Nanobody design against a Caulobacter phosphopantetheine-binding protein

The nanobody covers a largely helical surface of the phosphopantetheine-binding protein from a Caulobacter species, made of two helical stretches and an adjoining loop. Hydrophobic side chains fill much of this patch, with a few polar and charged ones among them. All structures and binding outcomes here are computed predictions, and none has been measured.

Target sequence: MSAQAMVKQDGGQDSVRRVLALVDAMLARKQRPAAAPDGDLREAGLSSLDTVNLMLAVEGEFDLFLPQDEMTPENFRSAEAIARLVERVA

Starting nanobody sequence: QVQLQESGGGLVQPGGSLRLSCAASGDISSIAFVGWYRQSPGKQRELVATIFSSGRTYHVYSVKGRFTISRENAKNAWYLQMNSLKPEDTGVYYCHAVTRTFDSSWGQGTQVTVSS

Backbone model:
Amino acid sequence: MSAQAMVKQDGGQDSVRRVLALVDAMLARKQRPAAAPDGDLREAGLSSLDTVNLMLAVEGEFDLFLPQDEMTPENFRSAEAIARLVERVA
Amino acid sequence: QVQLQESGGGLVQPGGSLRLSCAASGDISSIAFVGWYRQSPGKQRELVATIFSSGRTYHVYSVKGRFTISRENAKNAWYLQMNSLKPEDTGVYYCHAVTRTFDSSWGQGTQVTVSS
């Protein structure tokens, strides 16, 4: 496997880890347990406002702009879904 | 904790301009981003624009080109310059500050009314 391919794999895990850190900070604020990477964030207790704040925090963390048409329930269902969105937009 | 106070709302004719201000006090060094939200009658509060501590900004499509969010660090204040106002911009405007640990604060809101 090329060095570039190995770096991409590490970058993908880095994106999920960074998104989870944001999610878990929000959940800790609400006194809730940490989320699984594929856990449904709405079921974990994030409100609609929490989701907006998470979206903004993701844009700040990754220094990117998420187009409004990418802000769908599917793309924000879990930390892994958000990480895939980040990788696609980056 | 961060305390926020909005000002600058009012009654204006379509096509007019207003500048909203949000003054902050308390532990402002931890703020990661500030957003302006609006709530129209019978609707939920919606995001209008955001400015990050880096200075990067985001504006929703319906206001892009007409509204500009900005920050004046020396005064611990954020602004929303609103130009080319339309009746659909009518609502209560709130500033919202969120810290890196997701503590957040809302101002009490300022009314903007766009009507002939």

Residues are numbered sequentially along each chain, not by an antibody scheme. Each design makes one mutation in the template, the best nanobody so far, and is compared with it.

Design 1. The mutation is phenylalanine 33 to tyrosine, in CDR1, where the original ring rests against the target's Asn53, Leu56 and Ala57. This design is expected to be a much weaker binder. It yields no reliable model of the complex, so its contacts are unknown. The added hydroxyl may lack room or a hydrogen-bonding partner against the helix.

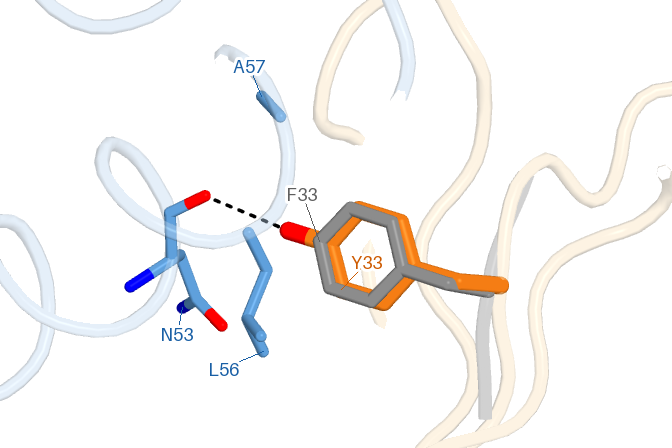
Phenylalanine 33 to tyrosine beside target Asn53, Leu56 and Ala57, with the old side chain in gray, the new one in orange and the target's residues in blue. Dashes in these pictures mark polar contacts in a single prediction; the text counts only contacts that most of the models share.

Design 2. In CDR2, phenylalanine 52 changes to tryptophan. The phenylalanine lies against the target's Leu56, Glu59 and Gly60. The calculation strongly favors this design, which becomes the template. Trp52 keeps Leu56 and Gly60, trades Glu59 for Phe65, and forms a hydrogen bond to the backbone of Leu56, while the nanobody's Tyr37 loses touch with target Leu49. The indole probably helps by combining a broad face, able to span helix and loop, with an NH donor that phenylalanine lacks.

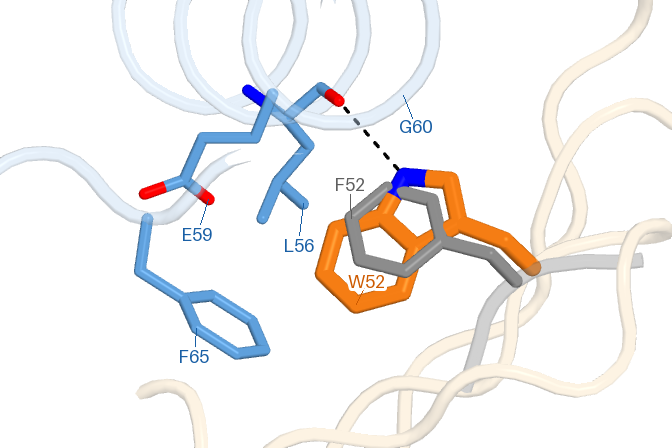
Phenylalanine 52 to tryptophan, with target Leu56, Glu59, Gly60 and Phe65.

Design 3. The mutation is tryptophan 52 to valine, replacing the ring that contacts target Leu56, Gly60 and Phe65 and bonds to the Leu56 backbone. Much weaker binding is expected, and the complex cannot be modelled with confidence. Valine is probably too short to cover this surface, and its side chain offers no hydrogen bond.

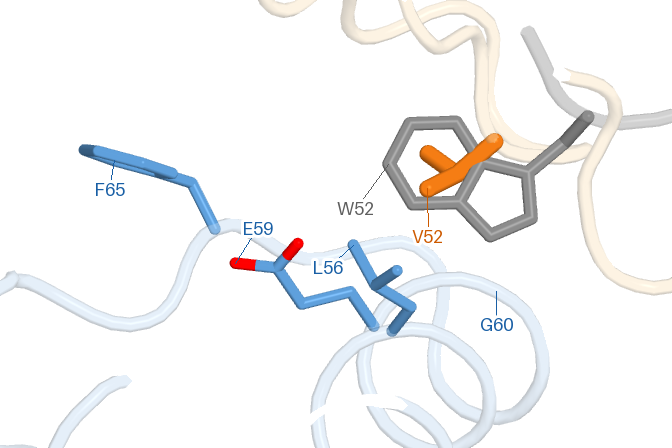
Tryptophan 52 to valine, with target Leu56, Glu59, Gly60 and Phe65.

Design 4. Also in CDR2, tyrosine 58 changes to tryptophan. The tyrosine leans on Phe65 in the target's loop. The result is expected to be a stronger binder, and Trp58 joins Trp52 in the template. Its partner is still Phe65, so no new contact explains the gain, though the larger ring may cover that phenylalanine more fully.

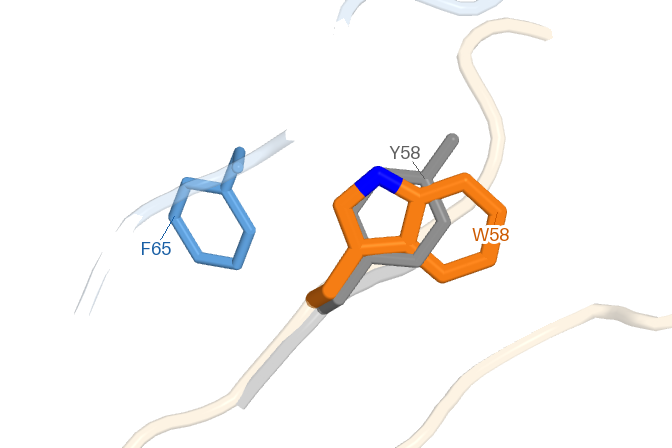
Tyrosine 58 to tryptophan, with target Phe65.

Design 5. The mutation is phenylalanine 102 to tyrosine, in CDR3. The phenylalanine bridges both helical stretches of the target, touching Leu22, Ala25 and Met26 on one and Asn53 and Ala57 on the other. This design is strongly disfavored by the calculation. Tyr102 holds Ala25, Met26 and Ala57 but loses Leu22 and Asn53. A hydroxyl is likely hard to accommodate in this mostly nonpolar site and may displace the ring.

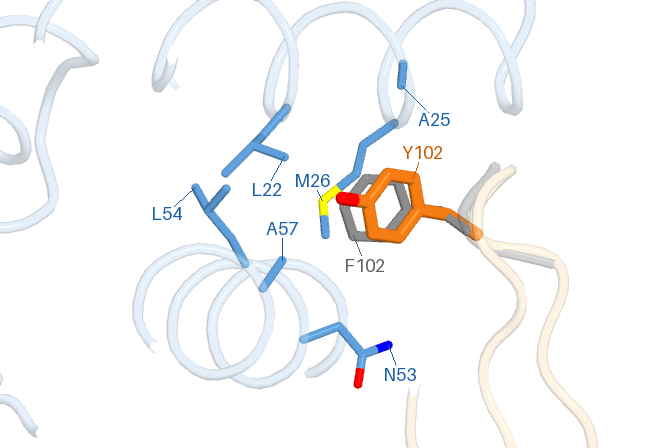
Phenylalanine 102 to tyrosine, with target Leu22, Ala25, Met26, Asn53, Leu54 and Ala57.

Design 6. Here phenylalanine 33 changes to leucine, removing the ring that meets target Asn53, Leu56 and Ala57. The design is expected to bind far more weakly. Leu33 reaches only Leu56, although the nanobody's Arg56 gains a hydrogen bond to the backbone of target Leu64. Together with the tyrosine result, this suggests that the site needs the reach of a ring as well as nonpolar character.

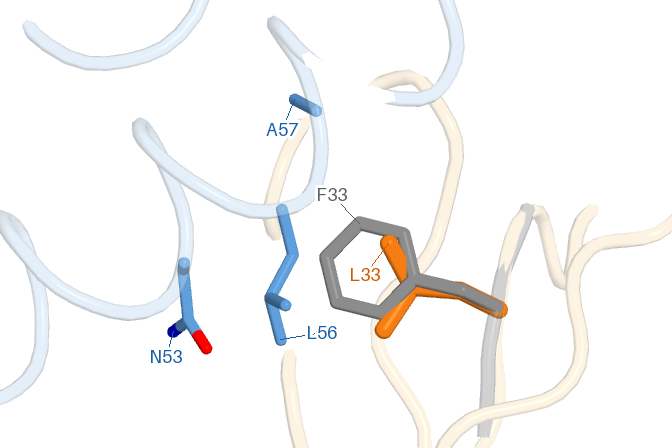
Phenylalanine 33 to leucine, with target Asn53, Leu56 and Ala57.

Design 7. The mutation is phenylalanine 102 to leucine, at the position spanning target Leu22, Ala25, Met26, Asn53 and Ala57. The calculation disfavors it by a wide margin. Leu102 gives up Ala25 and Asn53. Elsewhere, the nanobody's Phe33, Arg56 and His96 lose packing against target Asn53, Asp63 and Leu49, respectively. The smaller side chain may underfill the site and let the whole nanobody shift.

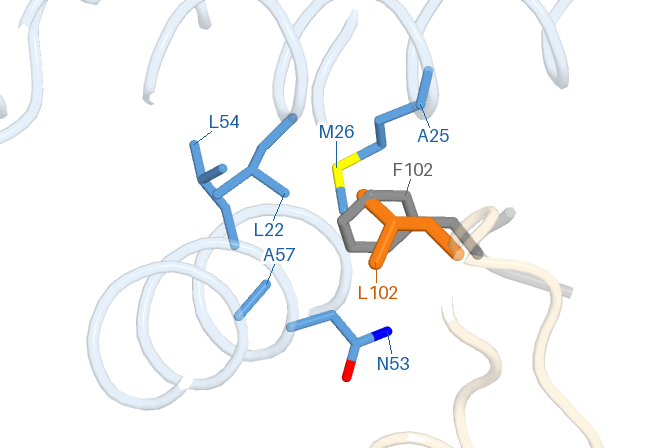
Phenylalanine 102 to leucine, with target Leu22, Ala25, Met26, Asn53, Leu54 and Ala57.

Design 8. In CDR2, threonine 50 changes to isoleucine. The threonine touches target Leu56. Expected binding is about the same, so the template keeps Thr50. Ile50 also touches Leu56, and the nanobody's Phe102 picks up target Leu54. Both residues at position 50 are beta-branched, and either seems adequate for this contact.

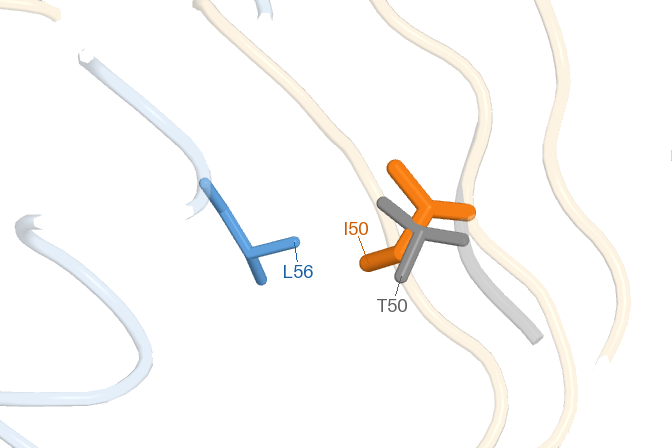
Threonine 50 to isoleucine, with target Leu56.

Design 9. The mutation is tryptophan 52 to phenylalanine, restoring the starting residue with Trp58 now present. The tryptophan covers target Leu56, Gly60 and Phe65 and bonds to the Leu56 backbone. A much weaker binder is expected. Phe52 retains Leu56 and Gly60 but loses Phe65 and the hydrogen bond. The nanobody's Arg56 also moves its backbone hydrogen bond from target Asp63 to Glu59 and leaves Leu64. As in design 2, an aromatic ring alone appears insufficient.

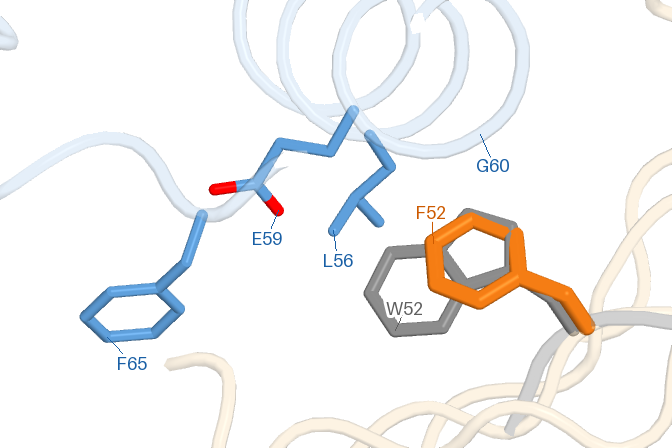
Tryptophan 52 to phenylalanine, with target Leu56, Glu59, Gly60 and Phe65.

Design 10. Here tryptophan 52 changes to leucine, replacing the indole that rests on target Leu56, Gly60 and Phe65. The calculation strongly disfavors the change. Leu52 touches only Glu59 and makes no hydrogen bond. The nanobody's Tyr37 and Trp58 gain target Leu49 and Gln68, while its Leu47, His96 and Phe102 lose Leu56, Leu49 and Asn53, respectively. Such scattered changes suggest that the indole helps seat the entire interface.

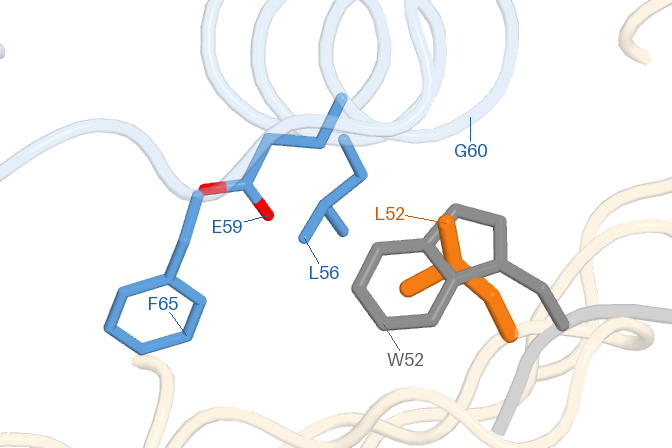
Tryptophan 52 to leucine, with target Leu56, Glu59, Gly60 and Phe65.

Design 11. The mutation is phenylalanine 102 to isoleucine, where the ring joins target Leu22, Ala25 and Met26 to Asn53 and Ala57. This design is expected to be a far weaker binder. Ile102 keeps the first group but loses the second, and the nanobody's Arg56 and His96 no longer pack against target Asp63 and Leu49. Like leucine, isoleucine seems unable to fill the space as a flat ring does.

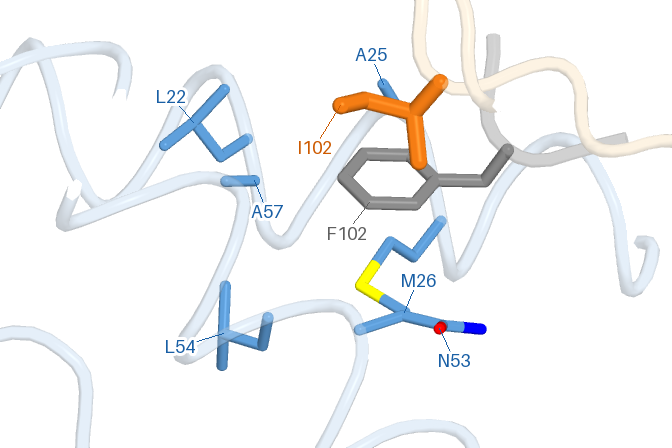
Phenylalanine 102 to isoleucine, with target Leu22, Ala25, Met26, Asn53, Leu54 and Ala57.

Design 12. Here phenylalanine 33 changes to glycine, deleting the side chain that meets target Asn53, Leu56 and Ala57. The design is heavily disfavored by the calculation, which finds no dependable binding arrangement. Glycine probably leaves a gap over the helix and may also loosen CDR1.

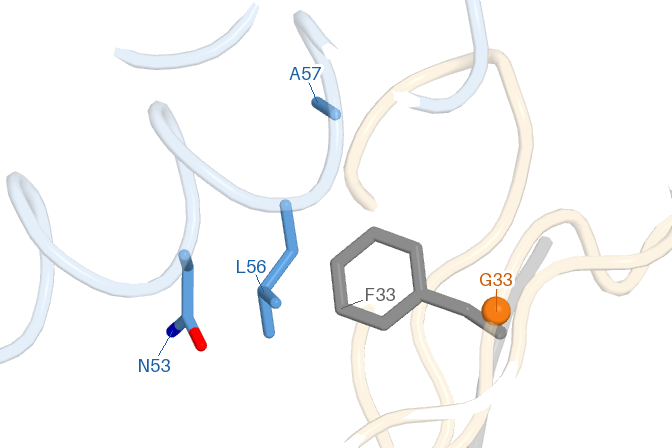
Phenylalanine 33 to glycine, with target Asn53, Leu56 and Ala57.

Design 13. The mutation is tryptophan 52 to asparagine, at the position that contacts target Leu56, Gly60 and Phe65 and bonds to the Leu56 backbone. Binding is expected to be much weaker, and the nanobody's placement is uncertain. Asparagine can donate a hydrogen bond, but likely lacks the reach and nonpolar area to stand in for an indole.

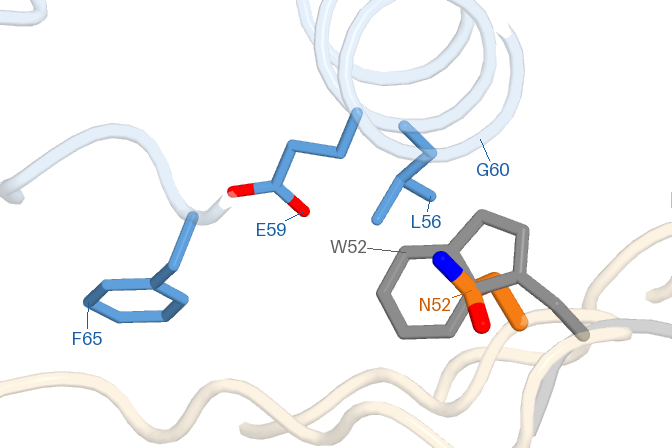
Tryptophan 52 to asparagine, with target Leu56, Glu59, Gly60 and Phe65.

Design 14. In CDR3, valine 98 changes to isoleucine. The valine only grazes target Asn53. This design is expected to be a weaker binder. Ile98 makes fuller contact with Asn53, but the nanobody's Thr50, His96 and Phe102 lose target Leu56, Leu49 and Asn53, respectively. The extra carbon may act as a wedge, improving one contact at the expense of others.

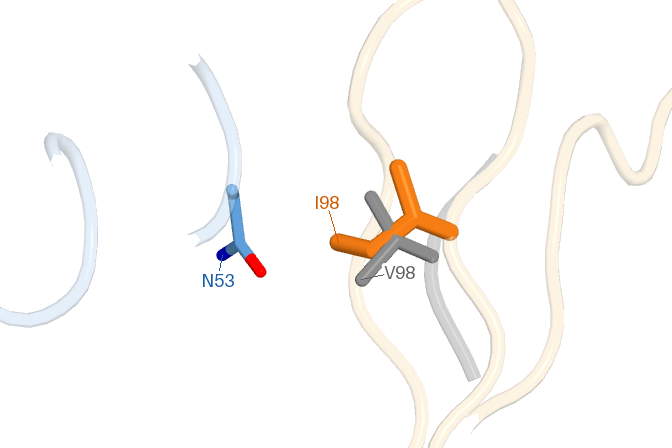
Valine 98 to isoleucine, with target Asn53.

Design 15. The mutation is arginine 56 to phenylalanine, in CDR2. The arginine lies along target Asp63, Leu64 and Phe65, forming both a salt bridge and a backbone hydrogen bond with Asp63. The calculation strongly disfavors this design. Phe56 merely rests on Asp63, and the nanobody's Thr50 loses target Leu56. Removing the charged, hydrogen-bonding partner of an acidic residue is the likely cost.

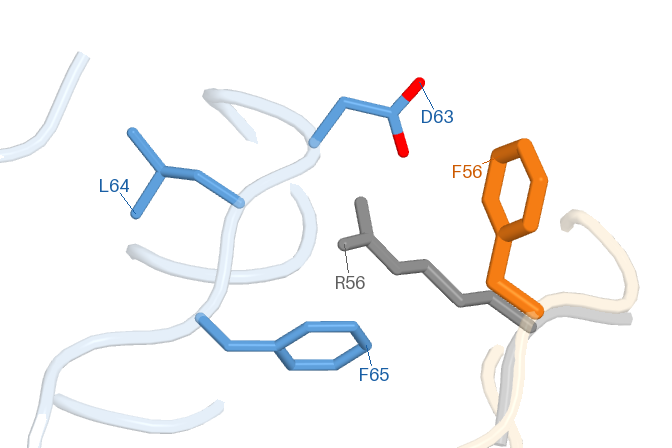
Arginine 56 to phenylalanine, with target Asp63, Leu64 and Phe65.

Design 16. Here phenylalanine 33 changes to asparagine, replacing the ring against target Asn53, Leu56 and Ala57. The result is expected to be a much weaker binder, with no trustworthy model of the complex. A short polar amide is probably a poor cover for the leucine and alanine, even with Asn53 nearby.

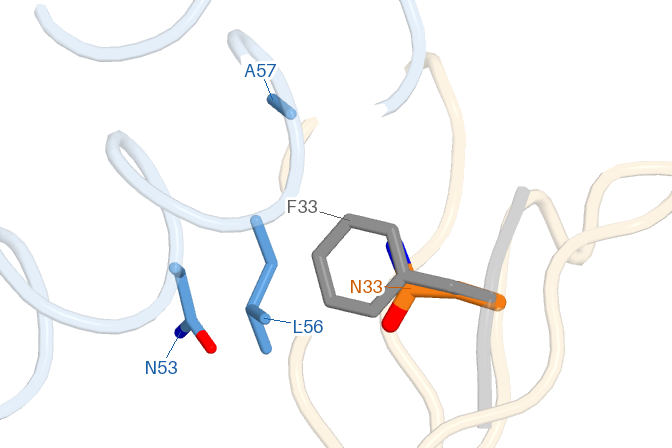
Phenylalanine 33 to asparagine, laid onto the template's pose, with target Asn53, Leu56 and Ala57.

The best nanobody overall is design 4, which carries phenylalanine 52 to tryptophan and tyrosine 58 to tryptophan. It is expected to be a much stronger binder than the starting nanobody, and its interface is modelled with confidence.

Final sequence: QVQLQESGGGLVQPGGSLRLSCAASGDISSIAFVGWYRQSPGKQRELVATIWSSGRTWHVYSVKGRFTISRENAKNAWYLQMNSLKPEDTGVYYCHAVTRTFDSSWGQGTQVTVSS

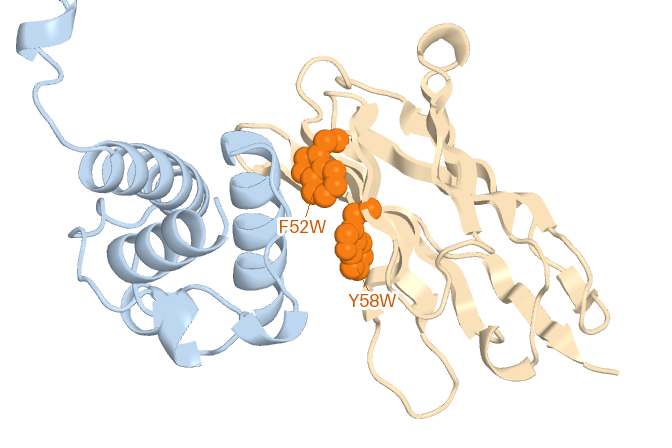
The whole final complex, with the target in pale blue, the nanobody in pale orange and the side chains that differ from the start as orange spheres.

For this target, the predictions favor well-fitted aromatic rings over the helices and a positive charge at the loop. On the nanobody, they favor phenylalanine at 33, against target Asn53, Leu56 and Ala57, and at 102, between the helical stretches. Tryptophan is preferred at 52, where it packs and bonds to the target's Leu56 backbone, and at 58, against target Phe65. Arginine suits position 56, opposite target Asp63, while position 50 accepts threonine or isoleucine. The model also shows an untested salt bridge from nanobody Asp103 to target Arg29, and untested packing of nanobody Leu47 on target Leu56 and of His96 and Trp106 on target Leu49. The predictions argue against smaller side chains at 33, 52 or 102, a ring hydroxyl at 33 or 102, extra bulk at 98, and a neutral ring in place of Arg56.